Engineer: The target is the Transport-associated OB type 2 domain-containing protein from a Rhodospirillaceae bacterium: MTMSNRIAVFNDGVIQQLSTPDILYEKPENSFVAQFIGENNRMTGTIKKIDDTYCYADLDGGGSVKALKINVGSIGEKTQLSVRPERVTVNSSKTSGENSFLGEIKELIYLGDHIRARLEVCGNDEFIVKMPNEGNIQLSEGQSIDVSWSSEDIRALDFQ

The starting minibinder is: DEKYYNLTFELEFKGDKLVTIKATKTPAPPGSPYSVTYTYTEDTGNTKKIEVSLPNVPENPNGLLIFDDNVQVRIILR

In silico complex, binder last:
Amino acid sequence: MTMSNRIAVFNDGVIQQLSTPDILYEKPENSFVAQFIGENNRMTGTIKKIDDTYCYADLDGGGSVKALKINVGSIGEKTQLSVRPERVTVNSSKTSGENSFLGEIKELIYLGDHIRARLEVCGNDEFIVKMPNEGNIQLSEGQSIDVSWSSEDIRALDFQ
Amino acid sequence: DEKYYNLTFELEFKGDKLVTIKATKTPAPPGSPYSVTYTYTEDTGNTKKIEVSLPNVPENPNGLLIFDDNVQVRIILR
């Protein structure tokens, strides 16, 4: 069942990535694949700094991120940042500037063992968070909450 | 006044492993057929070649080619 299913993603007749389903989801090589496969939180930013591992970008909607450097141009150019909804945590009290933002809850859907929340974050009102429904967190539409994610869970990709 | 294209994928398998994939997009004149074509070649010492042709796709065809253990190819257009 597992290992022999390989998937090629193509855009306008051009092969974008050929991998197993897990790799396409977890390690998309460009922004088209990141958006095409599964749910994706996409943000646009301007590259501020690049090192061997990370790309540091100022987001169009405000704030800054540290992301894995995957498919980026030069300092001053645009990048598209990709983070999967289940990699985002809420009300983590981290203030390090790693990747922490204020978000406004627009919609809550309770799905038994987890909650799917749609937020406005940095001007993007389609930002999705998937979190466990542990019964000890009270959330309401219109509420402001902190959202955060590891620099290992956000990918800096090509700007389209 | 829409534009349409013929999209052809050339696939090569060694055993059950896809080793080569190439894609070609060419303009499709009016009246082109609508049938998807799958052409399979016989094994040559563990090598299989498959050509998949999709006629009359719109501009910017996007999708997935899915390959399974039986060297079956499924195409999903979006």
């Amino acid at each position: 069942m597992t290992m022999s299913n390989r998937i090629a993603v193509f855009n306008d007749g051009v092969i974008q990535q050929l991998s197993t389903p897990d790799i396409l989801y977890e390690k998309p090589e460009n922004s088209f694949v990141a958006q095409f496969i599964g749910e994706n939180n996409r943000m646009t930013g301007t590259i501020k700094k690049i090192d061997d591992t990370y790309c540091y970008a100022d987001l169009d909607g405000g704030g800054s991120v540290k992301a894995l450097k995957i498919n980026v141009g030069s300092i001053g150019e645009k990048t598209q940042l990709s983070v999967r909804p289940e990699r985002v945590t809420v009300n983590s009290s981290k203030t390090s500037g790693e990747n922490s933002f204020l978000g406004e809850i627009k919609e809550l859907i309770y799905l038994g063992d987890h909650i799917r929340a749609r937020l406005e974050v940095c001007g993007n009102d389609e930002f999705i968070v998937k979190m466990p429904n542990e019964g000890n967190i009270q959330l309401s539409e219109g509420q402001s909450i902190d959202v955060s994610w590891s620099s290992e869970d956000i990918r800096a990709l090509d700007f389209q | 006044d829409e534009k349409y294209y013929n999209l052809t994928f050339e696939l090569e398998f060694k055993g059950d492993k896809l080793v080569t994939i190439k894609a070609t997009k060419t303009p499709a004149p009016p009246g082109s057929p609508y049938s998807v074509t799958y052409t399979y070649t016989e094994d040559t010492g563990n090598t299989k070649k498959i050509e998949v042709s999709l006629p009359n796709v719109p501009e910017n065809p996007n999708g997935l080619l899915i390959f399974d253990d039986n060297v079956q190819v499924r195409i999903i257009l979006r």

Analyst: All structures and binding effects here come from computation, not measurement.

Engineer: How does the binder mutant P61->S stack up against the start?

Analyst: Far ahead in predicted binding, so it becomes the incumbent. In this loop, proline makes backbone hydrogen bonds with target D12 and G13 and rests against D12. Serine keeps only the D12 bond, and binder D69 loses its hydrogen bond to target S4. Lost contacts don't explain a gain; perhaps serine relieves backbone strain.

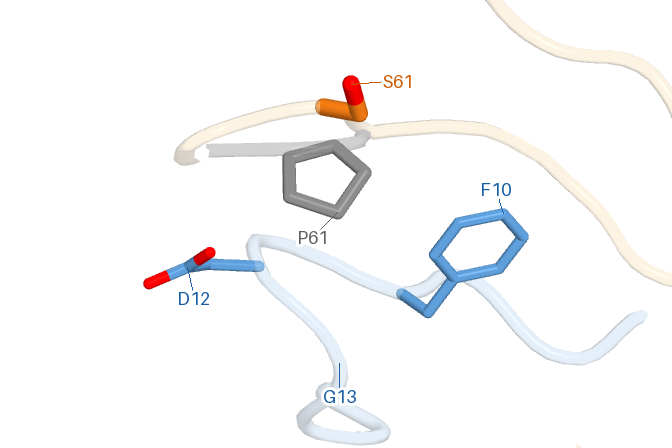
P61->S beside target F10, D12 and G13, with the old side chain gray, the new one orange and target residues blue. Only one of the repeated predictions is pictured each time, with dashes for its possible hydrogen bonds; the description keeps to bonds found in a majority of the models.

Engineer: Is N6->D + S61->P worth making?

Analyst: Probably not; binding is predicted to fall. Position 6, on the first strand, has no lasting target contact either way. Proline recovers its old contacts, and binder N62 and F67 gain some too. The drop is consistent with proline suiting this loop poorly, though N6->D may contribute.

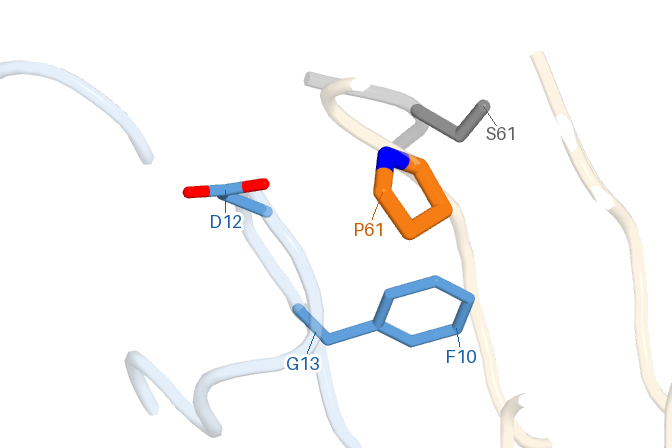
S61->P beside target F10, D12 and G13.

Engineer: Does E59->R make a better binder than the incumbent?

Analyst: No, a far poorer one is predicted. Binder E59, on the fourth strand, only grazes target D12. Arginine might seem a natural partner for that acid, but the mutant has no reliable placement on the target, leaving the loss unexplained.

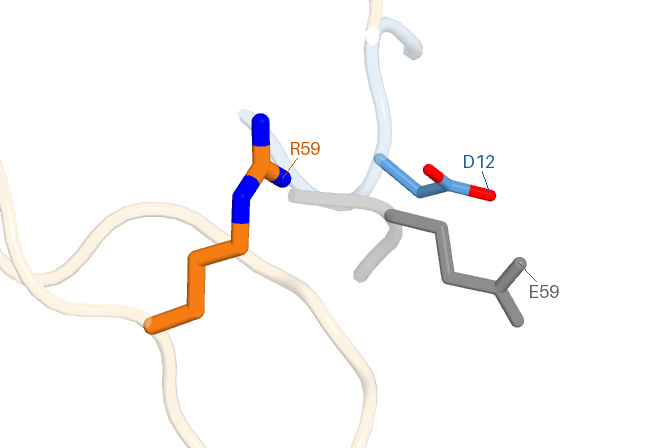
E59->R laid onto the earlier design's pose, near target D12.

Engineer: Where does I21->F + R78->W land?

Analyst: Far behind in modelled binding. On the second strand, I21 contacts target I15, while phenylalanine also reaches target A8 and L18. At the binder's tail, tryptophan lies against target F36 as arginine did. The rings may be too bulky, but neither substitution can be blamed alone.

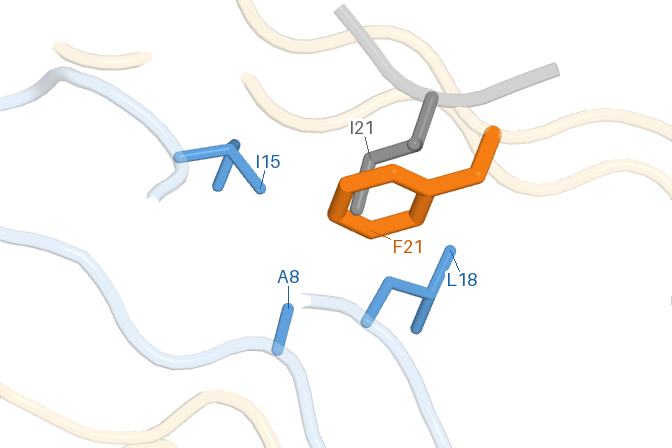
I21->F among target A8, I15 and L18.

Engineer: Would N60->G + D69->E be worthwhile?

Analyst: Probably, yes. A gain is predicted, and both join S61 in the incumbent. Glycine keeps the backbone hydrogen bond from position 60 to target D12. In another loop, D69 brushes target M3, whereas glutamate has no persistent contact. Glycine may help its loop turn, though the two effects aren't separated.

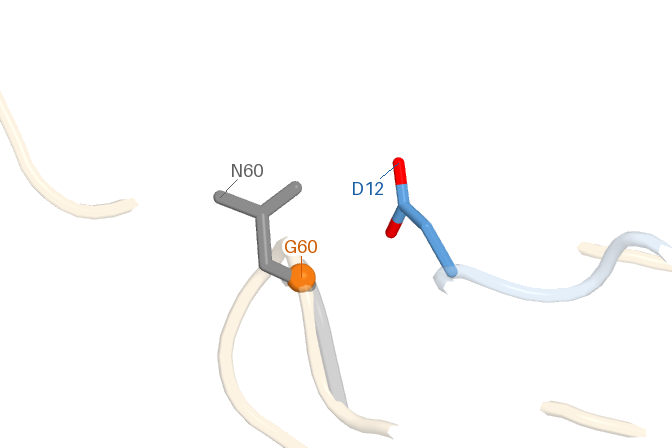
N60->G beside target D12.

Engineer: Is the A23->S mutant a better binder?

Analyst: No, it is predicted to be poorer. This second-strand alanine just reaches target G13, and serine adds a hydrogen bond to that residue's backbone. Binder E59 no longer sits near the like charge of target D12, but binder I75 loses target F10. Possibly the polar gains don't repay the lost packing.

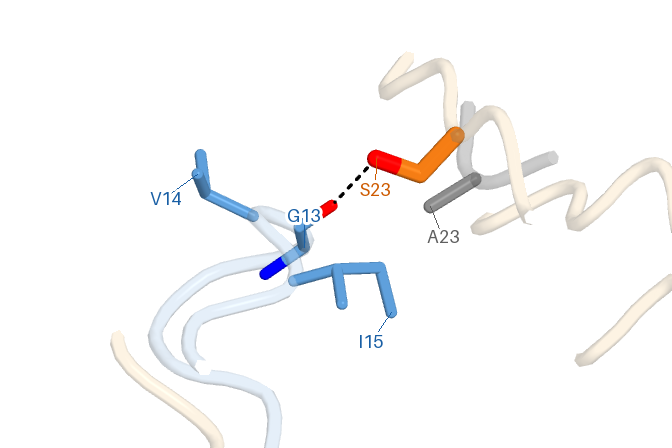
A23->S near target G13, V14 and I15.

Engineer: How does S61->T + F67->Y compare with the incumbent?

Analyst: Far behind, by prediction, with no trustworthy bound arrangement. In the incumbent, S61 bonds to the backbone of target D12, while fifth-strand F67 pairs with the backbone of target R6 and leans on target R6 and L18. Either the added methyl or the added hydroxyl might crowd its site.

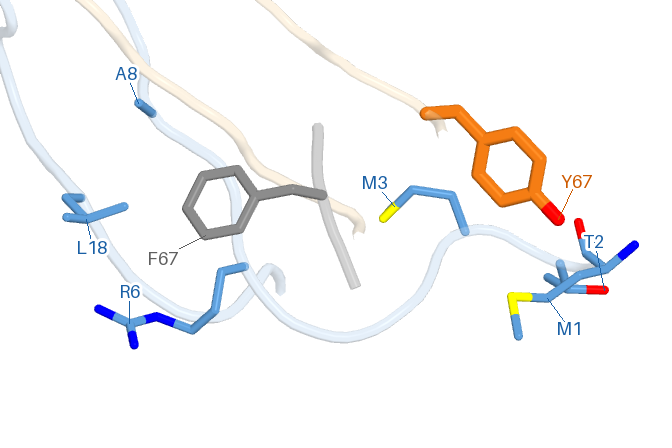
F67->Y laid onto the earlier design's pose, near target R6, A8 and L18.

Engineer: Is there anything to gain from V19->I + I75->V?

Analyst: Not for binding; no change is expected, and the incumbent stays. Position 19, on the second strand, has no stable target contact with either residue. On the sixth strand, valine still meets target F10, so isoleucine's extra carbon seems dispensable.

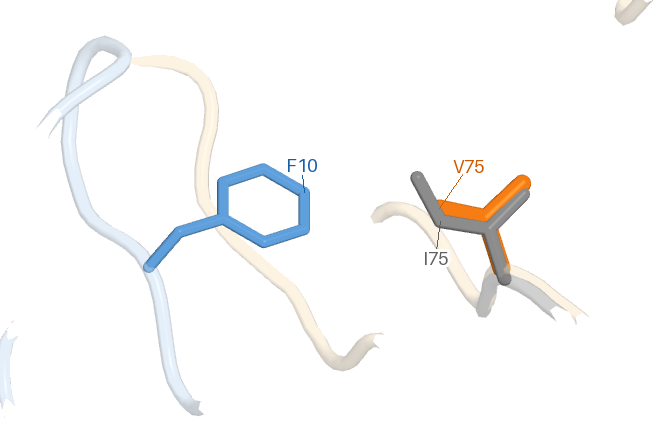
I75->V beside target F10.

Engineer: Does L64->I + F67->I bind better than the incumbent?

Analyst: Yes, it is the better binder in the predictions, and both substitutions carry forward. They lie on the fifth strand, which pairs with a target strand. I64 keeps leucine's contacts with target I7, V9 and F36. I67 retains target R6 but gives up target L18, and binder L65 loses target F10. Beta-branched residues favor strands, which may explain a gain that the contacts don't.

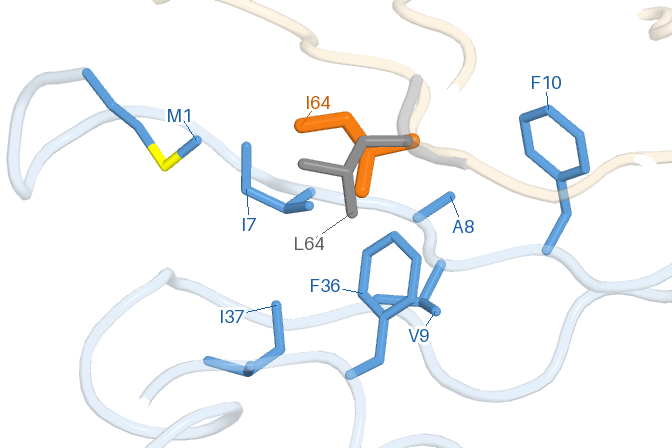
L64->I among target I7, V9 and F36.

Engineer: How does L7->S + L18->N stack up?

Analyst: Far behind in predicted binding, with no dependable pose. Binder L7, on the first strand, skims target F10 and G13, and binder L18, on the second, meets the target's own L18. Polar replacements could weaken that greasy contact or the binder's fold.

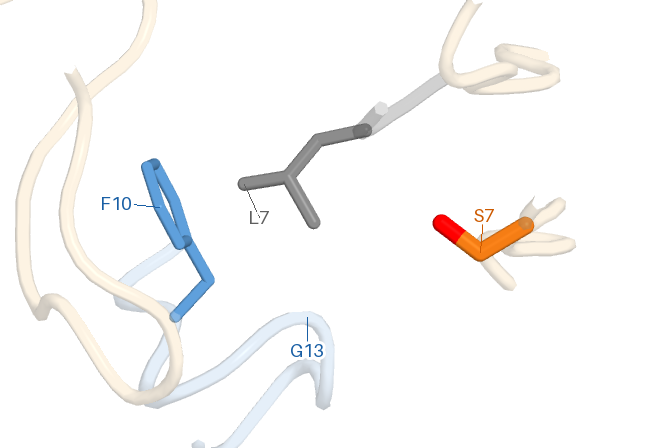
L7->S laid onto the earlier design's pose, near target F10 and G13.

Engineer: Is I64->V worth it?

Analyst: Not for binding, which is expected to stay level, so I64 remains. Valine reaches the same target I7, V9 and F36. This hydrophobic patch apparently accepts either beta-branched side chain.

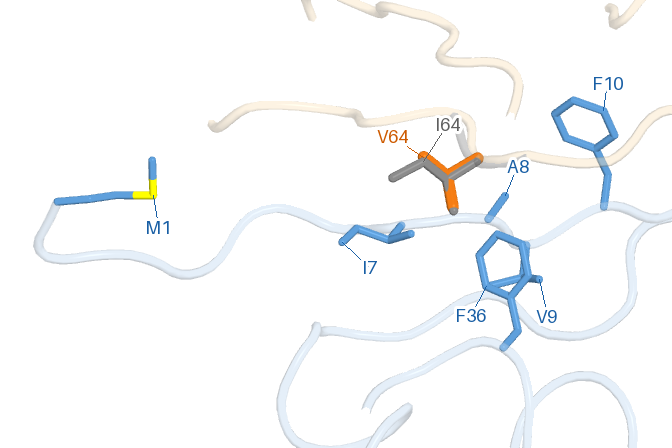
I64->V among target I7, V9 and F36.

Engineer: Is G63->L + L77->M an improvement on the incumbent?

Analyst: No, predicted binding is far poorer, and the binder can't be placed with confidence. Both original residues engage target F10, fifth-strand G63 through backbone hydrogen bonding and sixth-strand L77 through its side chain. Leucine may not fit where glycine sits, though the more flexible methionine could also matter.

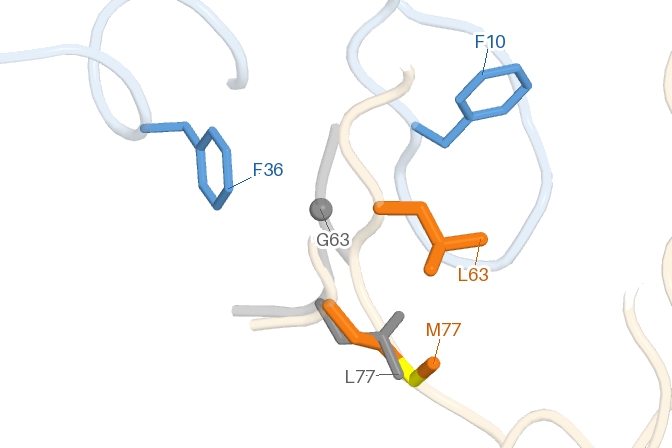
G63->L + L77->M near target F10 and F36.

Engineer: How does I21->V fare against the incumbent?

Analyst: It falls far behind in the predictions. Valine keeps target I15 and adds target L18, while binder D16 loses its backbone hydrogen bond to target R6. That is a large cost for one carbon; perhaps the shorter side chain shifts how the binder seats.

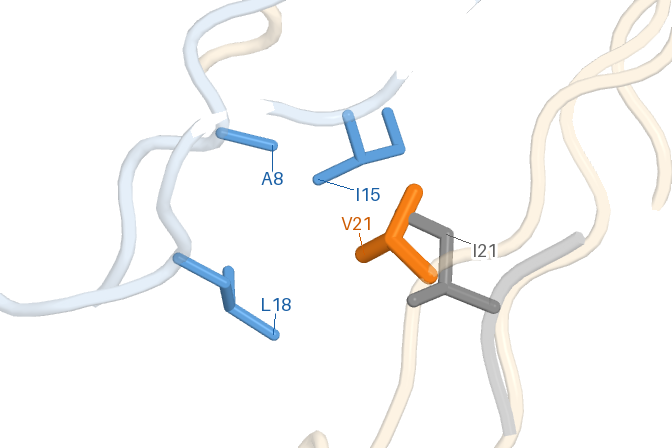
I21->V among target A8, I15 and L18.

Engineer: Would I67->D + L77->M pay off?

Analyst: Probably not; a steep fall is predicted, with no credible bound pose. I67 lies against target R6 and pairs with its backbone. Aspartate could attract that arginine in principle, but it is a poor strand former. L77->M again alters a contact with target F10, so the cause stays ambiguous.

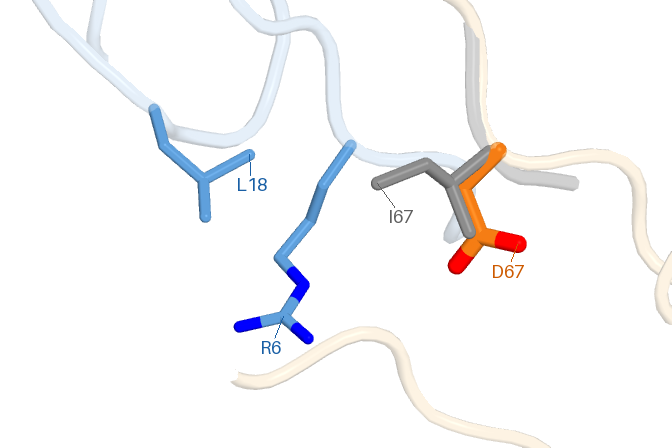
I67->D near target R6 and L18.

Engineer: Is A23->N + G63->R the better binder?

Analyst: No, it is modelled as far poorer, and its position on the target is uncertain. A23 lightly touches target G13 and I15, and G63 bonds to the backbone of target F10. Both small residues become larger and polar, so crowding at either site is plausible.

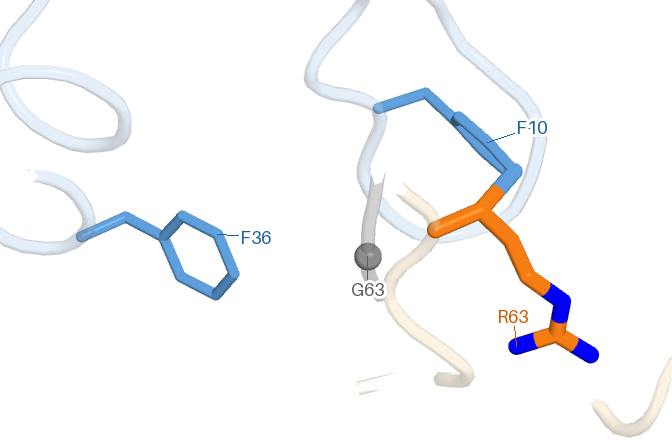
G63->R near target F10 and F36.

Engineer: Where does I21->D stand?

Analyst: Far behind on computed binding. Aspartate still touches target I15. Binder L7 gains target G13, and target F10 gains binder L65 but loses binder I75. The likely cost is stripping water from a charge beside a hydrophobic side chain.

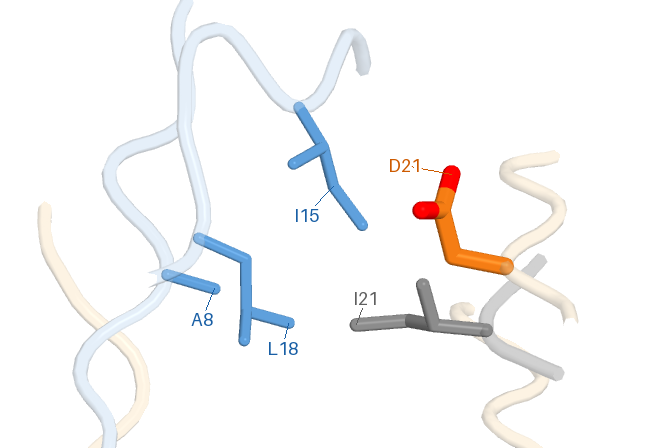
I21->D among target A8, I15 and L18.

Engineer: Is F13->D + R78->G worth making?

Analyst: Not for binding; it is predicted to be on par, so the incumbent holds. First-strand F13 loses a faint contact with target R6, and glycine only grazes target F36, where arginine rested. Binder D16 and L18 lose contacts too, while binder I21 picks up target L18. Neither replaced side chain appears essential.

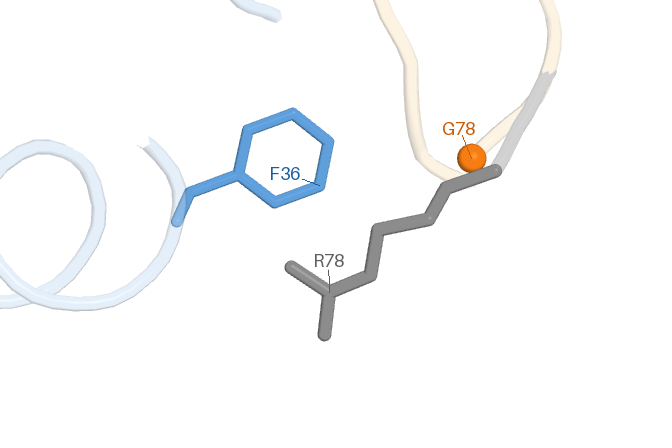
R78->G beside target F36.

Engineer: Does S61->P + I64->L beat the incumbent?

Analyst: No, it is predicted to bind far more weakly, with no convincing pose. S61 bonds to target D12, and I64 covers target I7, V9 and F36. Proline and leucine make those contacts in the starting design, so context seems to matter. Proline is a suspect given the earlier mutants, but it isn't isolated here.

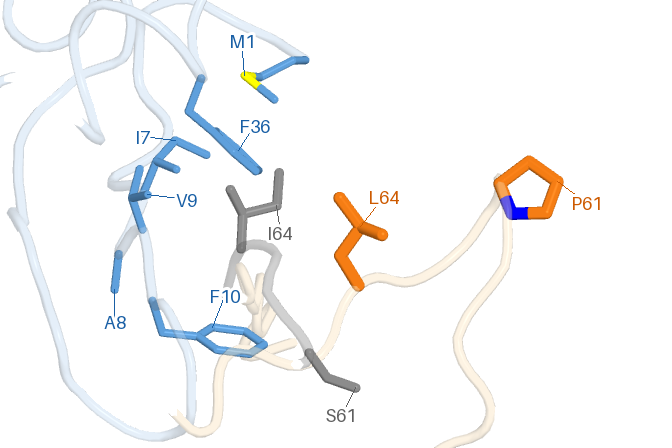
S61->P + I64->L laid onto the earlier design's pose, near target I7, V9 and F36.

Engineer: Which design is best overall?

Analyst: The one carrying N60->G + P61->S + L64->I + F67->I + D69->E. Its interface is confidently modelled, and it is predicted to bind far better than the start: DEKYYNLTFELEFKGDKLVTIKATKTPAPPGSPYSVTYTYTEDTGNTKKIEVSLPNVPEGSNGILIIDENVQVRIILR

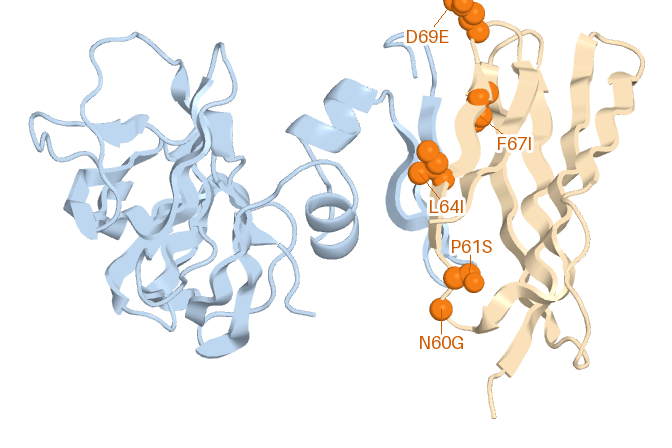
The whole final complex, with the target pale blue, the binder pale orange and side chains that differ from the start as orange spheres.

Engineer: What does this target want from a binder?

Analyst: The predictions favor a strand that pairs with the target's, with binder G63, L65 and I67 bonding to the backbone of target F10, A8 and R6. Just before it, binder G60 and S61 bond to target D12, which also forms a salt bridge with binder K25. Serine in place of proline at 61 is the only gain traced to a single substitution.

Around that strand, they favor moderately sized hydrophobic side chains: isoleucine or valine at 64 for target I7, V9 and F36, and isoleucine at 21 for target I15. Binder F9, I75 and L77 cover target F10.

They argue against proline at 61, arginine at 59, serine at 23, and a shorter or acidic residue at 21. On the weaker evidence of paired substitutions, they also disfavor enlarging binder I21 or G63, or making binder L7, L18 or I67 polar.